Variants of a nanobody against a KEOPS complex subunit

The target is a KEOPS complex subunit from Methanobacteriaceae, possibly one domain of it: MNIKATITFHYHDSKQAEVAHQSLLPDNIGFLESHQEHNSLVCKLIGSSLKTVLATADDLIFSEMMVEKILEI

The starting nanobody, numbered sequentially rather than by an antibody scheme, is: EVQLVESGGGLVQPGGSLRLSCAASGFLFEAARMSWVRQAPGKGLEWVATISTIFGLIDYVDSVKGRFTISRDNAKKSLYLQMNSLRAEDTAVYYCAKHKPFSPEIDSRGQGTLVTVSS

Predicted structure:
């Protein structure tokens, strides 16, 4: 089985999206790839099982919540 | 530096219960996916249970389902394993383990706590 998921975060401006992207860069290896598109951060998750993809998504969403606190949004 | 310190192990009769604790420091505990793994005498490491962060996704190896409960307390930076209906085959050193972000891979574990299930 091959599962792909995309989670896109939409920010008010490109600076916020840039901060979010930079906050994830040290950990973007293997199961997660991300890139900035204008005011958005596009995150691609890949896995061979739903459990793996969901666990990666859990990690991703927590990290984004921390970014929101840093940006005070 | 990452530190994980397990406690709560001991000698217990079959059918008994134990609660293991793991005190964590040196990292942002609430951001980490955490697991319990164990090593029986003369055997390799066996994964036992995992708990995620936000969604609280919990998974167990089949041999412990219905008997063991993993939990965490982010305010206390602590991971727990409630072990009920213990069997001789549960005898092992139990380790608290931290995963790499975005990965099923373990990057840190503690010294372990010995659980012996014997008459």

All structures and outcomes here come from computational prediction, and none has been measured in an experiment.

In round 1, with R33G in CDR1, the predicted hold of the binder on the target loosens relative to the starting design, which serves as the reference. The change removes a long, positively charged side chain, but neither design is placed reliably on the target, so no contact explains the result.

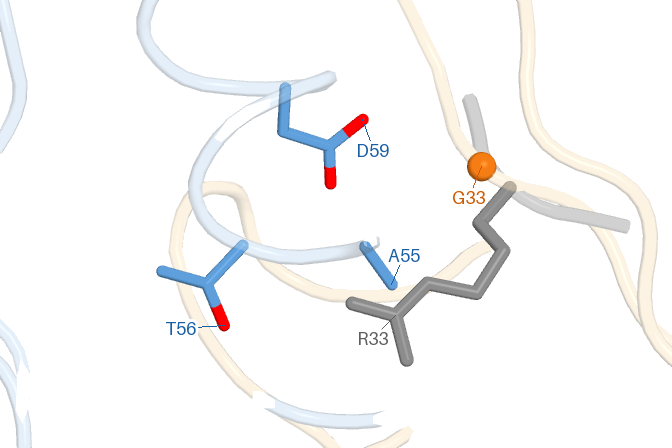
R33G beside target A55, T56 and D59, with the old side chain in gray, the new one in orange and target residues in blue. In every panel, a dashed line is a polar contact in that particular model; the description keeps to bonds found in a majority of the models.

In round 2, the S52A/F102W variant shows poorer predicted binding. It loses a hydroxyl in CDR2 and gains a larger ring in CDR3. Its placement is also uncertain, and the effects of the two changes cannot be separated.

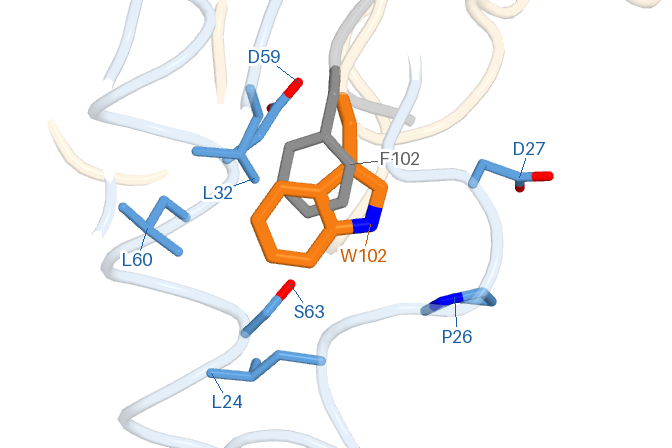
F102W with nearby target residues, including L24, L32, D59 and L60.

In round 3, F102T in CDR3 is predicted to disfavor binding. A small polar side chain replaces an aromatic ring, which suggests that the ring is useful, although there is no dependable model to show how. The starting design remains the reference.

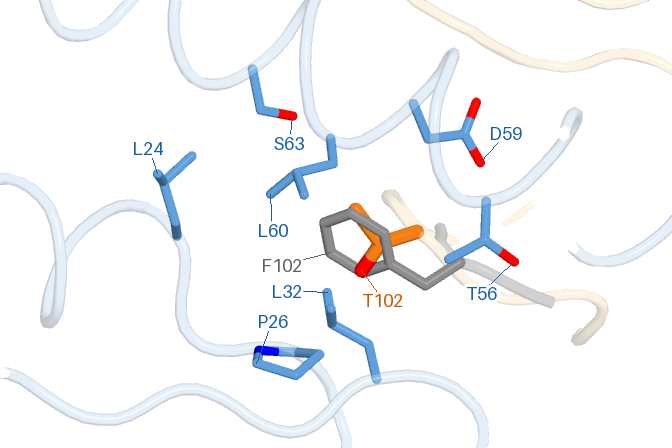
F102T with target residues including L32, T56, D59 and L60.

In round 4, the A31G form is predicted to perform better against the target than the reference, and replaces it. The binder now adopts a well-defined position, with G31 of CDR1 just grazing target F62. Removing the methyl group may make room beside that ring or let the loop bend more freely.

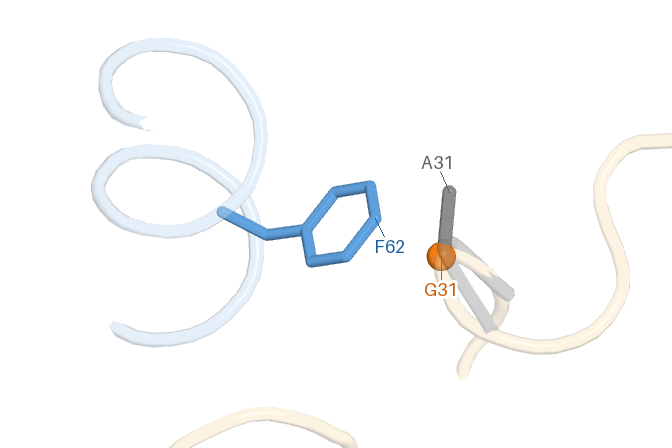
A31G beside target F62.

In round 5, with D59Y/F102L, the modelled hold loosens sharply. In the reference, binder D59 forms a salt bridge with target K51. Binder F102 rests among target D27, L32, T56, D59 and L60, and its backbone hydrogen-bonds to target D59. The variant gives up both the charge and the ring and can no longer be placed reliably; either loss could be responsible.

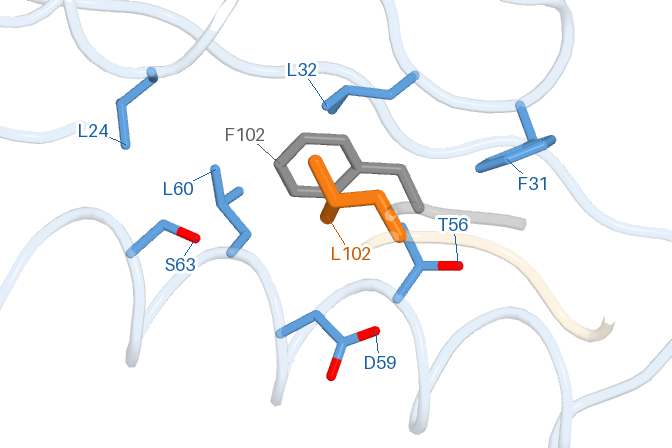
F102L with target residues including F31, L32, T56 and L60.

In round 6, the F102H/P104M variant shows poorer computed binding. Histidine puts a more polar ring at a site lined partly by leucines, while methionine replaces a rigid CDR3 proline that lies against target F31. Either could unsettle the loop, but the new complex is too uncertain to interpret.

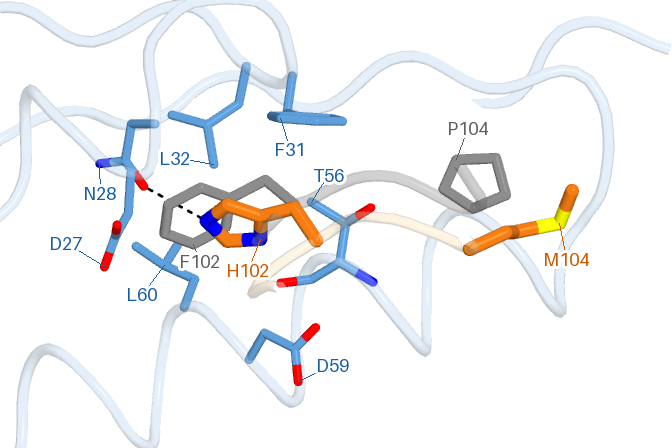
F102H/P104M with target residues including D27, F31, L32 and L60.

In round 7, D59Q/P101E within the binding region strongly disfavors predicted binding, and no clear binding position emerges. Glutamine cannot keep the salt bridge to target K51, and glutamate brings a negative charge to where binder P101 meets the acidic target D27. Both are plausible penalties. The A31G design remains the reference.

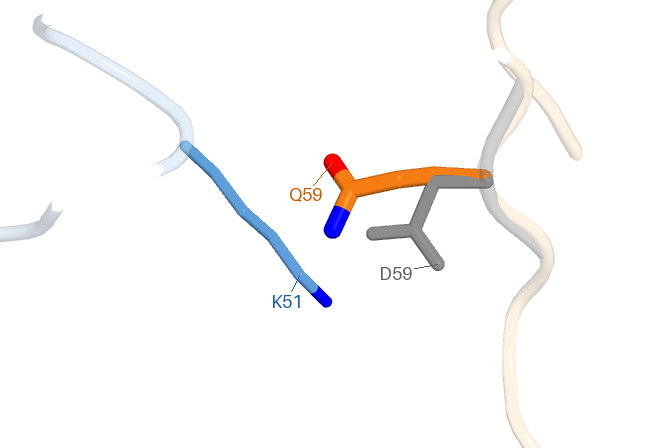
D59Q near target K51, with the variant laid onto the earlier design's pose.

In round 8, the T53A/I54L form is predicted to perform far better than the reference, and both changes are carried forward. Binder position 53 loses its side-chain hydrogen bond to target D58, but both CDR2 residues keep their backbone bonds to it. Binder L54, like the isoleucine before it, lies against I61, F62 and M65 on a target helix. Elsewhere, binder F102 gains contact with target S63, binder F55 leaves target A57, and framework K65 approaches the like-charged target K51. These shifts do not readily explain so large a gain.

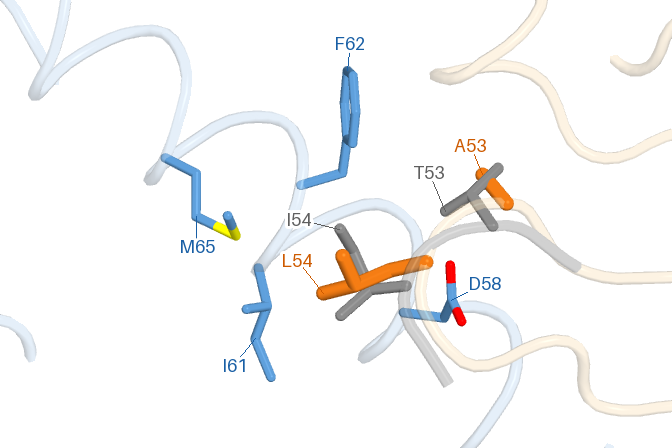
T53A/I54L with target D58, I61, F62 and M65.

In round 9, with R33I, the predicted hold loosens greatly. Binder R33 lies against target A55 and forms a salt bridge with target D59, whereas the isoleucine variant has no reliable placement. Glycine also fares worse here, so the arginine's charge and reach probably matter.

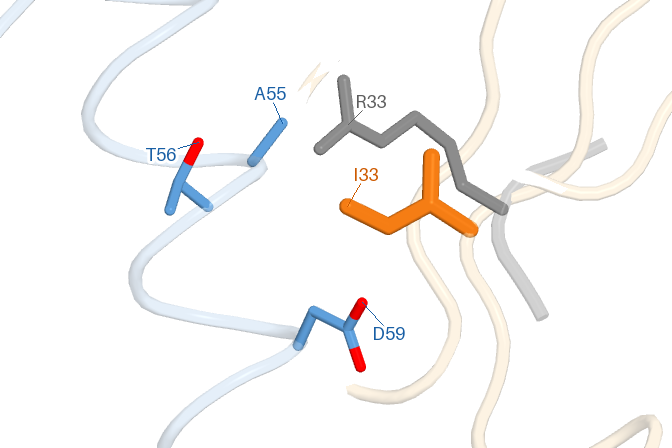
R33I with target A55, T56 and D59.

In round 10, the K100R/F102Y variant shows better predicted binding and becomes the reference. Binder K100 only brushes target N28, but R100 forms a salt bridge with target D27. Binder Y102 keeps the contacts with target L32, D59, L60 and S63, meets P26, and adds hydrogen bonds to S63 and the backbone of L24. Tyrosine appears to suit a hydrophobic pocket that also offers polar partners, though the gain belongs to the two changes together.

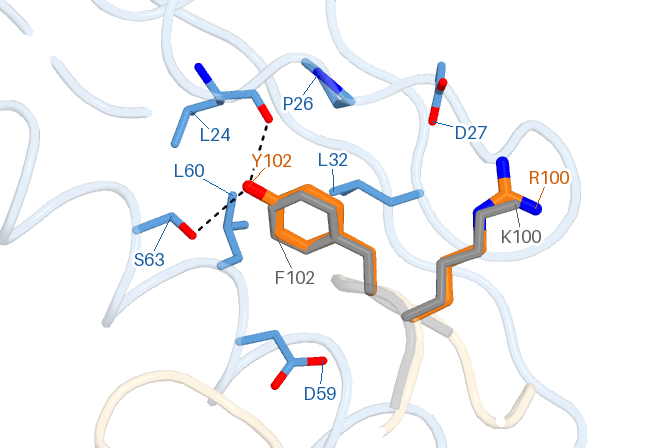
K100R/F102Y with target residues including L24, P26, D27 and S63.

In round 11, L54F/F55R in CDR2 strongly disfavors binding in the model. Binder F54 still covers target I61, F62 and M65 and also meets D58. Binder R55 keeps the backbone bond to target D58 but loses the packing that phenylalanine makes with D58 and I61, and binder Y102 no longer sits against target S63. New contacts from binder A53, G56 and L57 do not compensate. Crowding at position 54 or lost hydrophobic contact at 55 may be the cause.

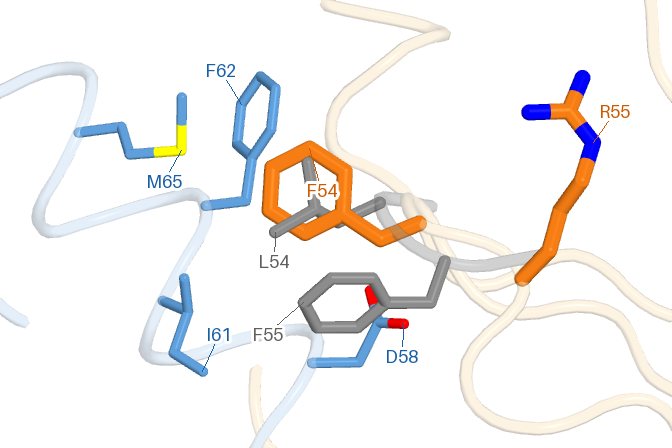
L54F/F55R with target D58, I61, F62 and M65.

In round 12, the E30M/G31V form is predicted to perform far worse than the reference. Binder position 30 only skims target F62 before and after, while V31 now presses against target F62 and M66. Binder A53 gains contact with F62, but binder L28 loses it, and Y102 loses its hydrogen bond to target S63. Together with the benefit of A31G, this suggests that bulk at position 31 displaces the binder, although E30M may contribute.

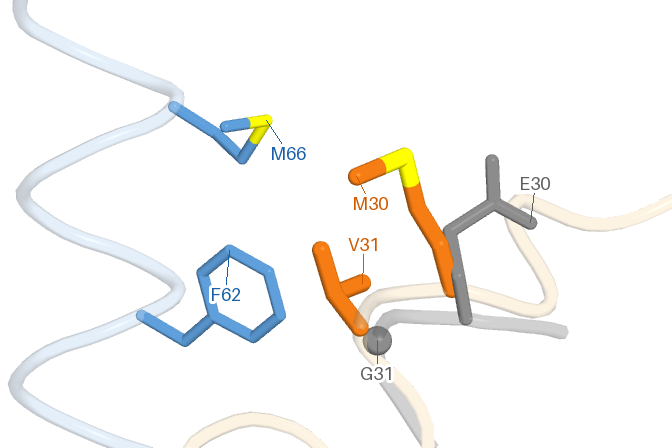
E30M/G31V with target F62 and M66.

In round 13, with R33F/S52N, the computed hold loosens markedly, and the binder's position becomes uncertain. The changes remove the arginine that pairs with target D59 and the serine that hydrogen-bonds to target D58. The result agrees with the earlier replacements of R33 but does not isolate S52N. The round 10 design remains the reference.

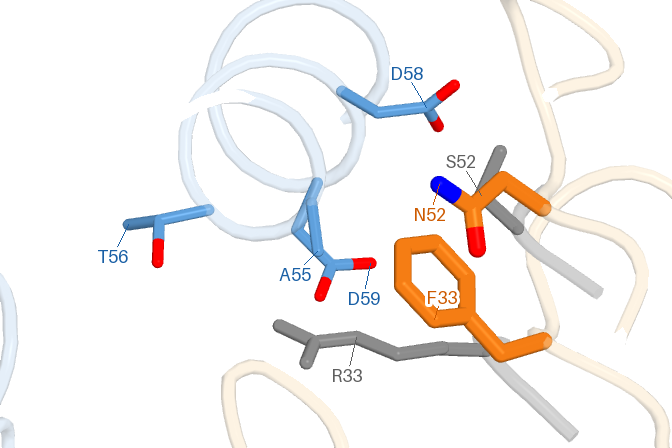
R33F/S52N with target A55, T56, D58 and D59.

In round 14, the S52T/G56L variant shows better modelled binding and becomes the reference. Binder T52 preserves the hydrogen bond to target D58 and adds contact with target A55. Where G56 hardly reaches D58, binder L56 lies against target L54 and D58 and makes a backbone hydrogen bond to the latter. Nearby, binder A53 gains target F62, contact with D58 passes from binder F55 to binder L54, and binder L57 moves from target L54 to K51. The pair seems to fill space around D58 while keeping its hydrogen bonds.

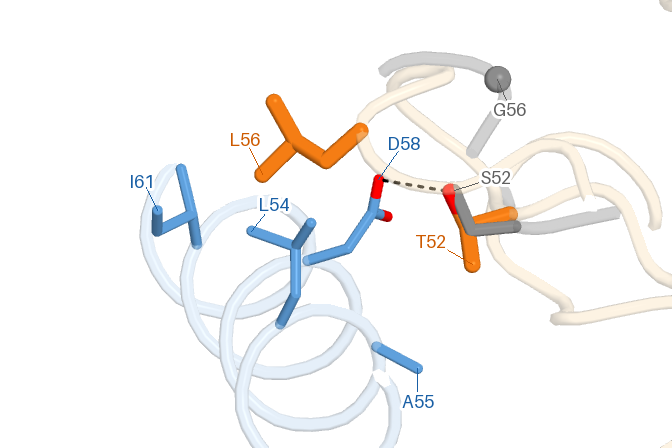
S52T/G56L with target L54, A55, D58 and I61.

In round 15, L54H/Y102F within the binding region is predicted to disfavor binding strongly. Binder H54 gains a hydrogen bond to target D58 but loses contact with I61 and M65. Without the hydroxyl, binder F102 loses the hydrogen bonds to target L24 and S63. The salt bridge from binder R100 to target D27 also disappears, as do the contacts of binder A53 with target F62 and binder L56 with target L54. The new polar bond apparently cannot offset these losses.

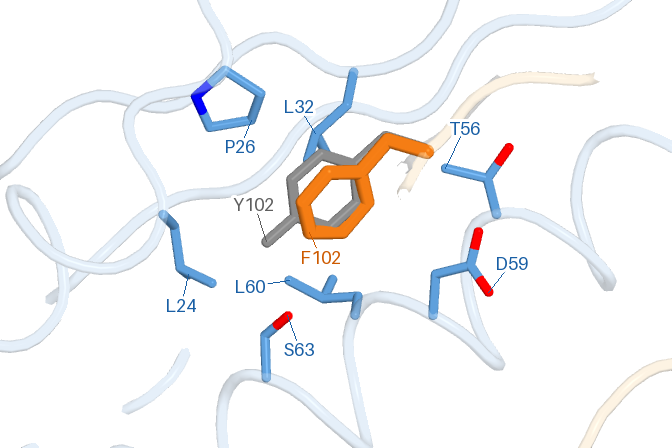
Y102F with target residues including L24, L32, L60 and S63.

In round 16, the R33F/T52H form is predicted to perform far worse than the reference and cannot be positioned with confidence. Phenylalanine cannot form the salt bridge to target D59, and histidine may be too large for the space that binder T52 occupies beside target A55 and D58. Neither change is kept.

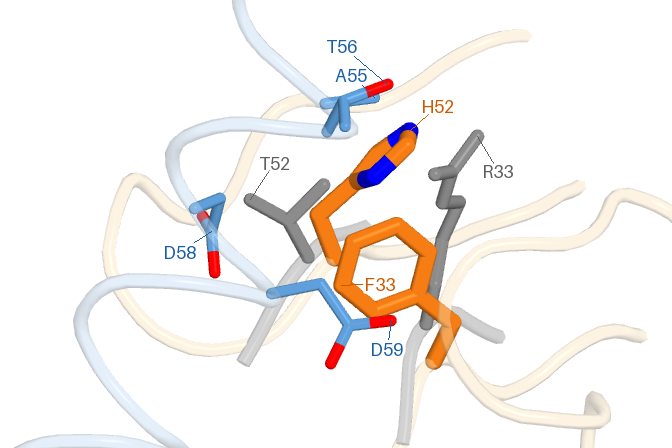
R33F/T52H with target A55, T56, D58 and D59.

The best design overall is that of round 14, which carries A31G/S52T/T53A/I54L/G56L/K100R/F102Y. It is predicted to bind far better than the starting design, and its interface is modelled with confidence.

Its sequence is: EVQLVESGGGLVQPGGSLRLSCAASGFLFEGARMSWVRQAPGKGLEWVATITALFLLIDYVDSVKGRFTISRDNAKKSLYLQMNSLRAEDTAVYYCAKHRPYSPEIDSRGQGTLVTVSS

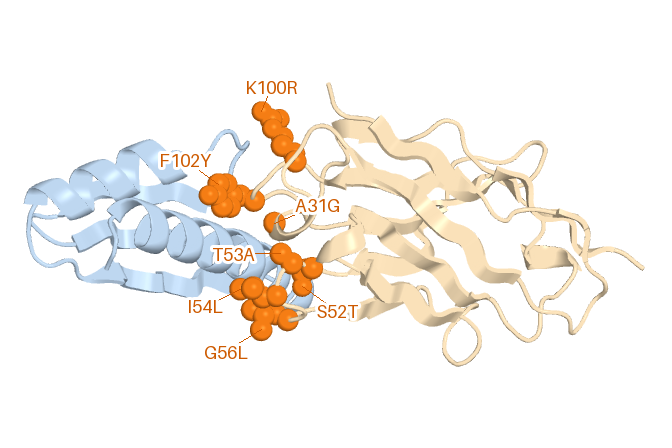
The whole final complex, with the target in pale blue, the binder in pale orange and the side chains that differ from the start as orange spheres.

The predictions favor a binder that surrounds target D58 with CDR2 and covers the hydrophobic helix surface next to it. The backbone of binder residues 53 to 56 hydrogen-bonds to D58, supported by a small hydroxyl-bearing side chain, threonine, at 52. The preferred loop has alanine at 53, leucine at 54 against target I61, F62 and M65, phenylalanine at 55 and leucine at 56. In CDR3, tyrosine at 102 offers both a ring for target L32 and L60 and a hydroxyl for target L24 and S63, while P104 rests on target F31. Complementary charges complete the interface: binder R33 with target D59, binder R100 with target D27, and binder D59 with target K51.

The predictions also favor glycine at binder position 31, beside the contact between binder L28 and target F62. They argue against replacing R33, removing the binder's negative charge at 59, placing an acid at 101, adding bulk at 31, putting polar or charged side chains at 54 and 55, or losing the ring at 102. Only A31G, R33G, R33I and F102T are tested alone, so the other preferences are inferred from paired changes.